The binder covers a surface of a bacterial DUF427 domain-containing protein where strands and loops present several tyrosines, a tryptophan and scattered charges, next to the target's N-terminal segment. The binder itself is a helical miniprotein of 63 residues.

Target sequence: MSKPRLQPGPDHPITITPTGGRVTVTAGGTVVADTANALTLQEASYPPVQYIPLADVDRSLLTRSDKQTYCPYKGDAGYYSLPGAADAVWEYTDPYDAVAGIRGHVAFYPDKVELRIADRTAAG

Starting binder sequence: NKEKIEEILRRLRKRLPYEEIMEAEYIVKRYGNDRKKFFEYLETMKDKKVEKVAFEEYMKVMN

A model of the two together, with the target as the first chain:
């Protein structure tokens, strides 16, 4: 059975915009990521998600996981763990065209890290 | 049965982080009224935790 692939639209909108401020991610007091180049992904009625350039993440803290999930709108997601936080980080390494902007970025589960957005300007 | 589909979706949202729910939400919407196809799709899912949660909540509502 082939996996369904869907386009975002009125029933399931997705927008990706620059966050516009500094984003810092810590876990257990350790800085995991610090970036001025985060993207905010807003999808349907879900909470907004910060997508952080992988280049701005301390990769020595990431352990690749065997976990994989699929989103019909975004593609296959792979996962990384942080010390003390299994599968806390996800990445769409080959995102579908409608969300191509998140390529090379990772996102963090909000209950597994401390994420702070400083001096954020509202994005339109 | 639209009411049962919405109840399954509500139950999934309580048990799965939203990034993991996307595939399960879609198959409930698309196959929720076709038990055979729903279970066939579940067998294809790589994440066994998501598969188990989707199966359990589907069965609680659909019997």
């Amino acid at each position: 059975m082939s996996k369904p692939r869907l386009q975002p639209g009125p029933d399931h909108p997705i927008t990706i915009t620059p966050t516009g401020g500094r984003v810092t991610v810590t876990a257990g007091g350790t800085v995991v990521a610090d970036t001025a180049n985060a993207l905010t992904l807003q999808e349907a009625s879900y909470p907004p998600v910060q997508y952080i350039p992988l280049a701005d993440v301390d990769r020595s803290l990431l352990t690749r996981s065997d976990k994989q999930t699929y989103c019909p709108y975004k593609g296959d997601a792979g996962y990384y763990s942080l010390p003390g936080a299994a599968d806390a980080v996800w990445e769409y390494t080959d995102p579908y065209d409608a969300v191509a902007g998140i390529r090379g970025h990772v996102a963090f589960y909000p209950d597994k890290v401390e994420l702070r957005i400083a001096d954020r300007t509202a994005a339109g | 049965n639209k009411e049962k589909i919405e109840e399954i979706l509500r139950r999934l949202r309580k048990r799965l982080p939203y990034e993991e729910i996307m595939e399960a939400e879609y198959i409930v919407k698309r196959y929720g009224n076709d038990r055979k196809k729903f279970f066939e799709y579940l067998e294809t899912m790589k994440d066994k935790k998501v598969e188990k949660v989707a199966f359990e909540e589907y069965m609680k509502v659909m019997n």

All structures and binding effects described here come from computational prediction rather than measurement. Each step makes one substitution in the binder and is compared with the baseline, the best design up to that point.

## Step 1: Glu19Pro

Problem: What does Glu19Pro do at the start of the binder's second helix?

Solution: The design ranks far higher and becomes the baseline. Glu19 forms a salt bridge with target Lys74 and a hydrogen bond with Tyr92, but lies near the target's negative Glu43. Proline gives up those bonds and still rests against target Trp90 and Tyr109, while binder Tyr18 gains a hydrogen bond to Glu43. Relief of charge repulsion probably helps, and proline suits both aromatic neighbours and a helix's first turn.

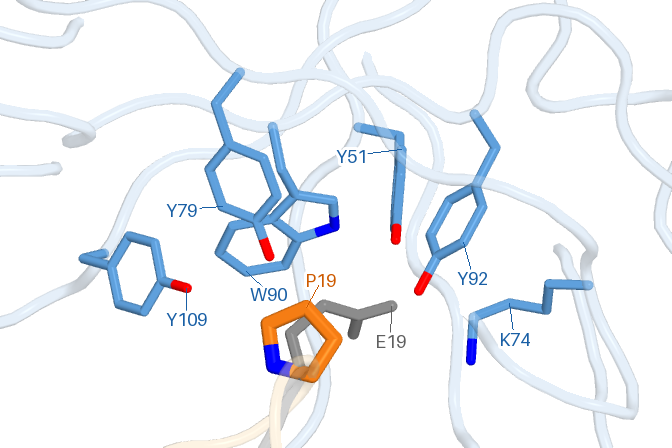
Glu19Pro, with the old side chain in gray, the new one in orange and target residues, including Lys74, Trp90 and Tyr109, in blue. Throughout, dashed lines are the polar contacts of just the one model drawn; a bond that most other predictions lack is treated as absent in the text.

## Step 2: Pro17Lys

Problem: How does Pro17Lys, in the preceding loop, fare?

Solution: The ranking is about the same, so the baseline stands. Pro17 lies against target Tyr109, which lysine only grazes. Binder Glu20 also loses its hydrogen bond to that tyrosine, and binder Ile21 its contact with target Tyr46. These losses carry no evident cost here.

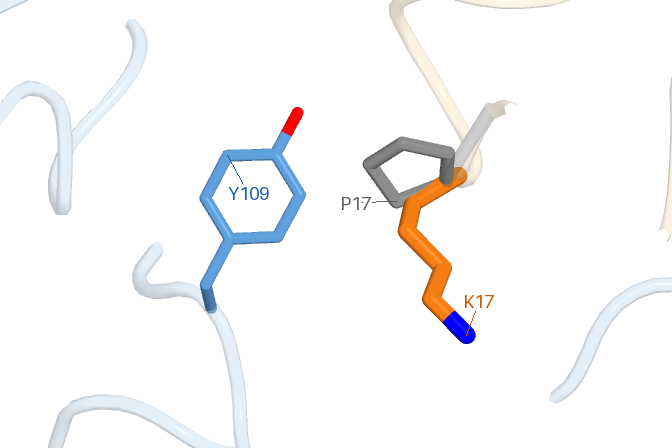
Pro17Lys beside target Tyr109.

## Step 3: Met22Asp

Problem: Is Met22Asp, in the second helix, expected to help or hurt?

Solution: It is expected to hurt greatly. Met22 nestles among target Glu43, Tyr46 and Cys71. Aspartate pairs with target Lys74, but leaves Tyr46 and brings a negative charge close to Glu43. Repulsion and lost nonpolar contact probably outweigh the new salt bridge.

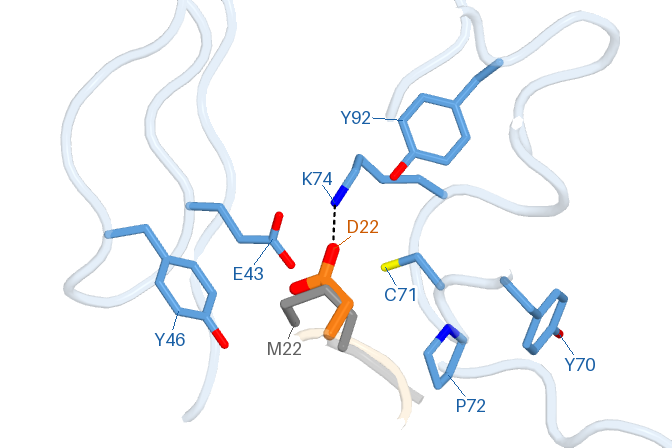
Met22Asp among target Glu43, Tyr46, Cys71 and Lys74.

## Step 4: Glu20Phe

Problem: What follows from Glu20Phe, early in the same helix?

Solution: The variant ranks far lower. Glu20 makes a salt bridge to target Lys67 and a hydrogen bond to target Tyr109. Phenylalanine makes neither, leaning instead on the target's Tyr79 and Tyr109. A bulky nonpolar ring seems ill suited to this partly polar spot.

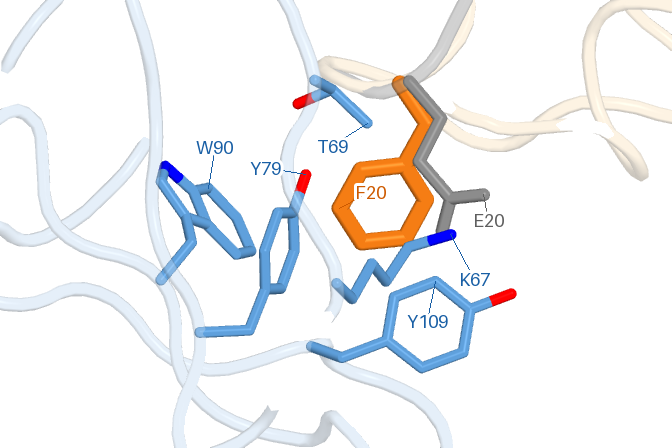
Glu20Phe with target Lys67, Tyr79 and Tyr109.

## Step 5: Tyr41Leu

Problem: How does Tyr41Leu, in the third helix, compare with the baseline?

Solution: It is predicted to bind worse. Tyr41 spans target Met1 and Pro4, whereas leucine reaches only Met1. The salt bridge from binder Glu23 to target Lys3 also disappears, and binder Lys46 comes near Lys3 while pairing with target Asp76. The larger ring may help hold the target's N-terminal segment in place.

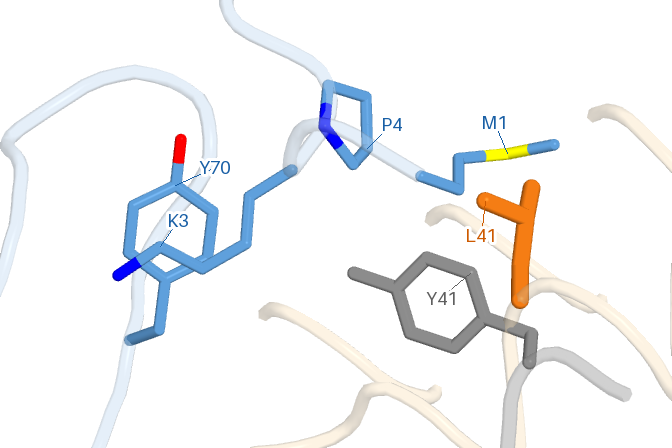
Tyr41Leu near target Met1, Lys3 and Pro4.

## Step 6: Met22Lys

Problem: What does a positive charge do in the second helix, through Met22Lys?

Solution: The design ranks lower. Lysine keeps methionine's contacts with target Tyr46 and Cys71 and adds a salt bridge to target Glu43. However, binder Tyr18 and Ile21 lose their packing against Glu43 and Tyr46, respectively. Even a complementary charge may not repay the cost of taking it out of water and disturbing its neighbours.

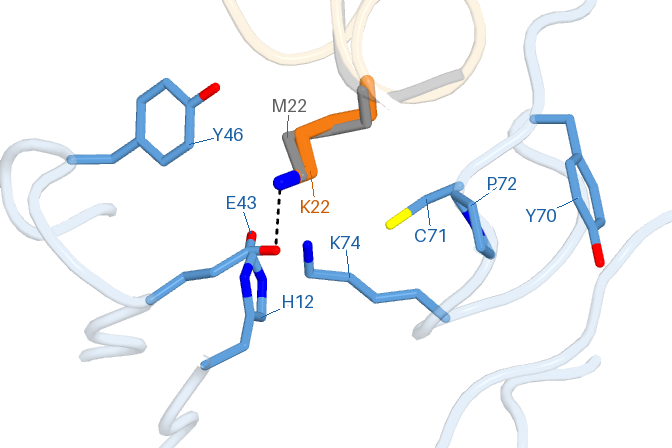
Met22Lys among target Glu43, Tyr46 and Cys71.

## Step 7: Pro19Val

Problem: Where does Pro19Val, at the head of the second helix, rank?

Solution: It ranks lower, and proline stays. Both residues touch target Trp90, but valine trades target Tyr109 for Tyr92. Since valine is also uncharged, proline appears to offer something beyond neutrality, perhaps its fit against Tyr109 or its rigid backbone.

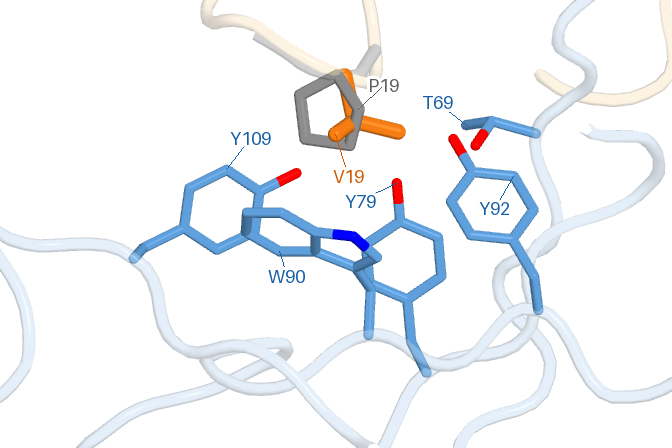
Pro19Val with target Trp90, Tyr92 and Tyr109.

## Step 8: Met45Ile

Problem: What is the effect of Met45Ile, in the loop after the third helix?

Solution: The design is predicted to bind better and becomes the baseline, now carrying Glu19Pro + Met45Ile. Either side chain only brushes target Lys3, so the contacts do not explain the gain. One possibility is that the branched isoleucine steadies the binder's loop.

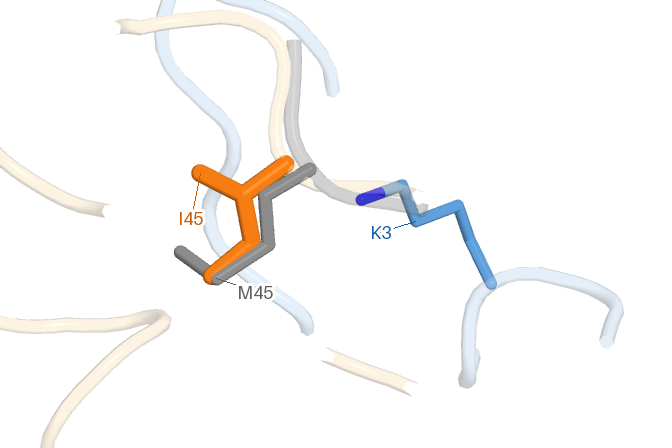
Met45Ile beside target Lys3.

## Step 9: Met22Leu

Problem: How does the design respond to Met22Leu in the second helix?

Solution: Predicted binding is essentially unchanged, and methionine is retained. In this baseline Met22 touches target Tyr46 and Cys71; leucine keeps both and also reaches target Glu43. Taken with the aspartate and lysine results, this suggests that nonpolar character matters more here than exact shape.

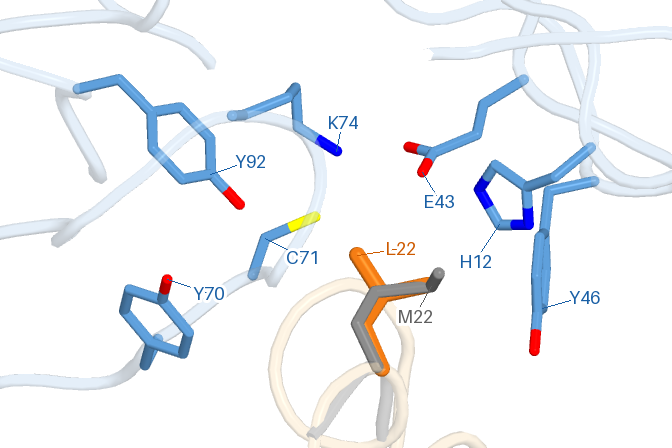
Met22Leu among target Glu43, Tyr46 and Cys71.

## Step 10: Glu23Leu

Problem: Does Glu23Leu, one position further along, change the ranking?

Solution: Yes, it ranks far lower. Leucine keeps the contact with target Tyr70 and adds Pro4, but cannot reproduce the glutamate's salt bridge to target Lys3. Binder Thr44 also loses its hydrogen bonds to Lys3. Glu23 thus seems to anchor a polar network that extra packing cannot replace.

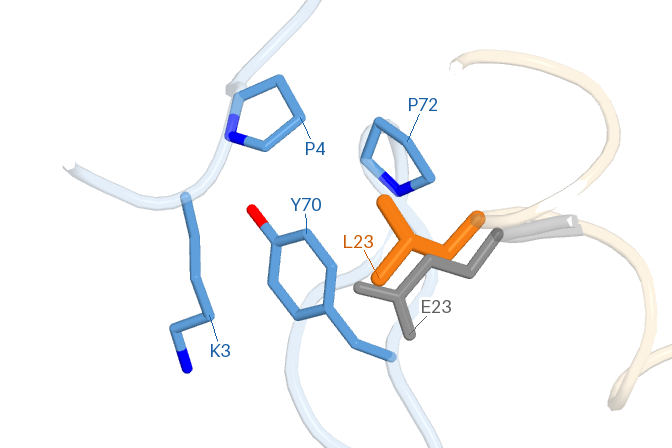
Glu23Leu with target Lys3, Pro4 and Tyr70.

## Step 11: Tyr18Trp

Problem: What happens when Tyr18Trp enlarges the ring just before the second helix?

Solution: Predicted binding is much worse. Tyr18 sits against target Glu43, Tyr46 and Val49 and hydrogen-bonds to Glu43. Tryptophan keeps the packing and extends to target Lys74 and Trp90, but lacks that bond. The missing hydroxyl, crowding, or both may be responsible.

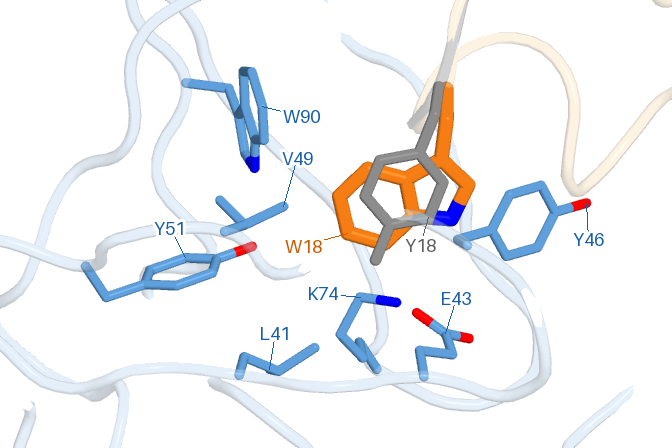
Tyr18Trp among target Glu43, Tyr46, Val49, Lys74 and Trp90.

## Step 12: Glu25Asp

Problem: Does it matter if Glu25Asp shortens an acidic side chain in the second helix?

Solution: The ranking hardly moves, and the baseline is kept. Glu25 hydrogen-bonds to target Tyr46, while aspartate finds no lasting partner on the target. That bond appears to contribute little, perhaps because water can replace it.

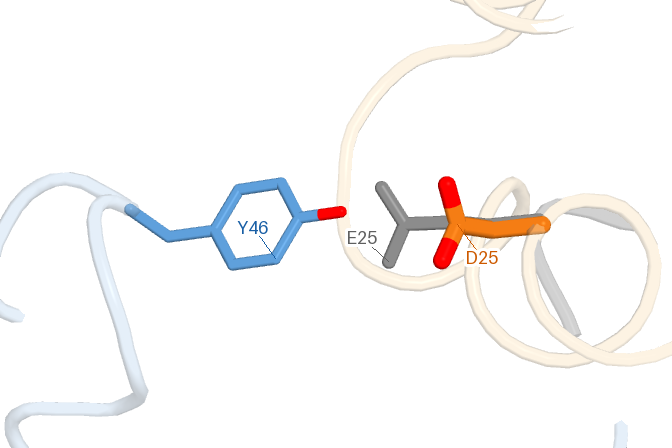
Glu25Asp beside target Tyr46.

## Step 13: Glu20Asn

Problem: What comes of Glu20Asn, which puts a neutral amide early in the second helix?

Solution: It ranks about level with the baseline, which keeps Glu20. Asparagine gives up the salt bridge to target Lys67 but retains the hydrogen bond to target Tyr109 and lies against that residue. The charge looks dispensable, so phenylalanine's penalty more likely reflects its bulk or its loss of both polar links together.

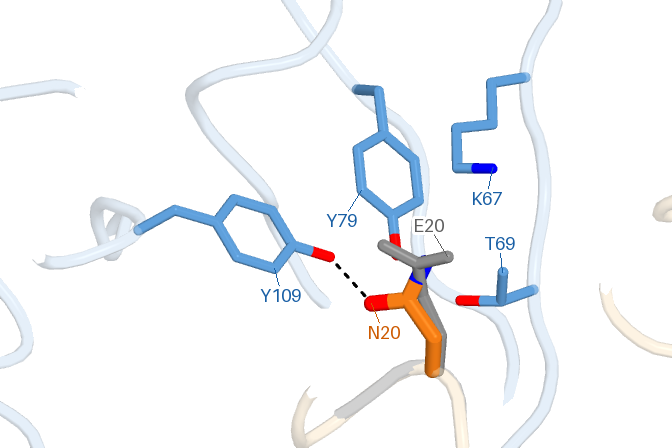
Glu20Asn with target Lys67 and Tyr109.

## Step 14: Pro19Glu

Problem: With binder Ile45 in place, what does the reversal Pro19Glu do?

Solution: The design ranks far lower. Glutamate regains its bonds to target Lys74 and Tyr92, but leaves Tyr109 and again approaches target Glu43. Binder Tyr18 loses its hydrogen bond to Glu43, along with packing there and on target Val49. This mirrors step 1 and supports the idea that an acid here unsettles the neighbouring contacts.

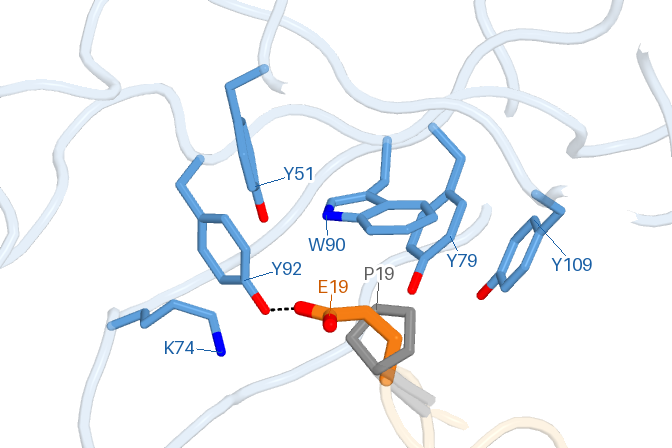
Pro19Glu with target Lys74, Trp90, Tyr92 and Tyr109.

## Step 15: Ile21Phe

Problem: Is Ile21Phe, in the second helix, predicted to bind better or worse?

Solution: It is predicted to bind far worse. Both side chains rest on target Tyr46, so the contacts leave the drop unexplained. The larger ring may fit poorly against the target or within the binder.

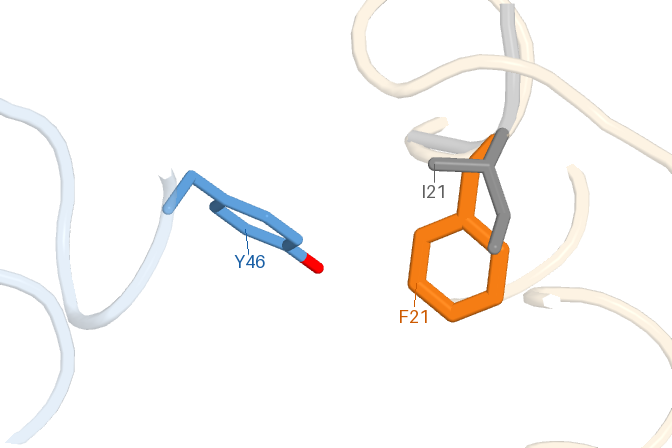
Ile21Phe beside target Tyr46.

## Step 16: Glu40Ile

Problem: How does Glu40Ile, in the third helix, fare?

Solution: This substitution is expected to hurt considerably. Glu40 scarcely reaches target Met1, whereas isoleucine settles against it. Meanwhile binder Tyr41 loses target Pro4, and binder Thr44 loses a hydrogen bond to target Lys3. Binder Lys46 gains contacts with target Gln68 and Asp76, but these apparently cannot offset a disturbed hold on the N-terminal segment.

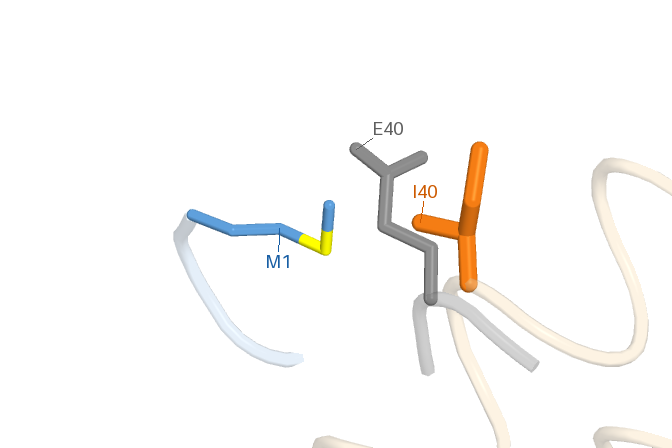
Glu40Ile beside target Met1.

## Step 17: Glu23Lys

Problem: What results from Glu23Lys, a charge reversal in the second helix?

Solution: The variant ranks far lower. Where glutamate pairs with target Lys3 and touches Tyr70, lysine makes no stable contact. The binder shifts on the target: its Pro17 moves from target Tyr109 to Tyr46, and its Tyr18 parts from target Glu43. As with leucine, losing the salt bridge is a likely cause, here perhaps compounded by repulsion from Lys3.

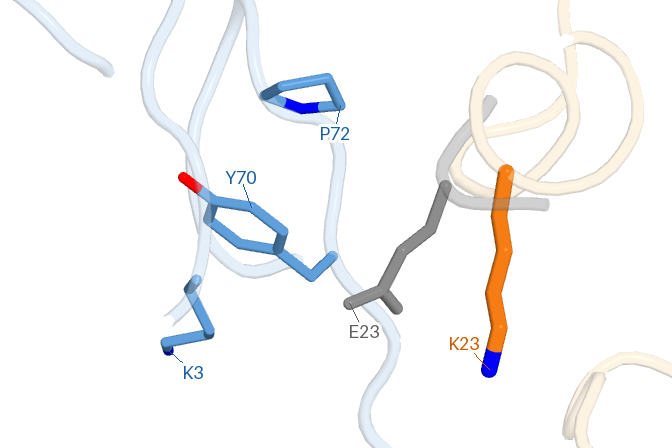
Glu23Lys with target Lys3, Tyr70 and Pro72.

## What the target wants

The best design overall is Glu19Pro + Met45Ile. It ranks far higher than the start, and its interface is predicted with confidence.

Final binder sequence: NKEKIEEILRRLRKRLPYPEIMEAEYIVKRYGNDRKKFFEYLETIKDKKVEKVAFEEYMKVMN

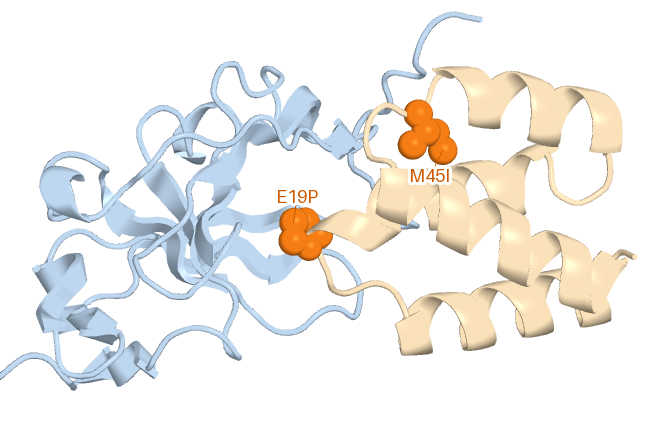
The final complex, with the target in pale blue, the binder in pale orange and the Glu19Pro + Met45Ile side chains as orange spheres.

The predictions favor an interface built around binder positions 18, 19, 22 and 23. Tyrosine at 18 supplies a hydrogen bond to target Glu43, and proline at 19 fits against target Trp90 and Tyr109. Position 22 prefers a nonpolar chain, methionine or leucine, against target Tyr46 and Cys71, while glutamate at 23 pairs with target Lys3.

Around this core, the favored binder has tyrosine at 41 to cover target Met1 and Pro4, a polar residue such as glutamate or asparagine at 20, and isoleucine at 21 and 45, though contacts explain neither isoleucine preference. Binder positions 17 and 25 tolerate the substitutions tried.

The predictions disfavor acids near target Glu43, either charge at binder position 22, larger rings at 18, 20 and 21, and changes that loosen the hold on target Lys3 and Pro4, including isoleucine at binder position 40. An added salt bridge or extra packing is expected to be a poor trade when it disrupts the central contacts.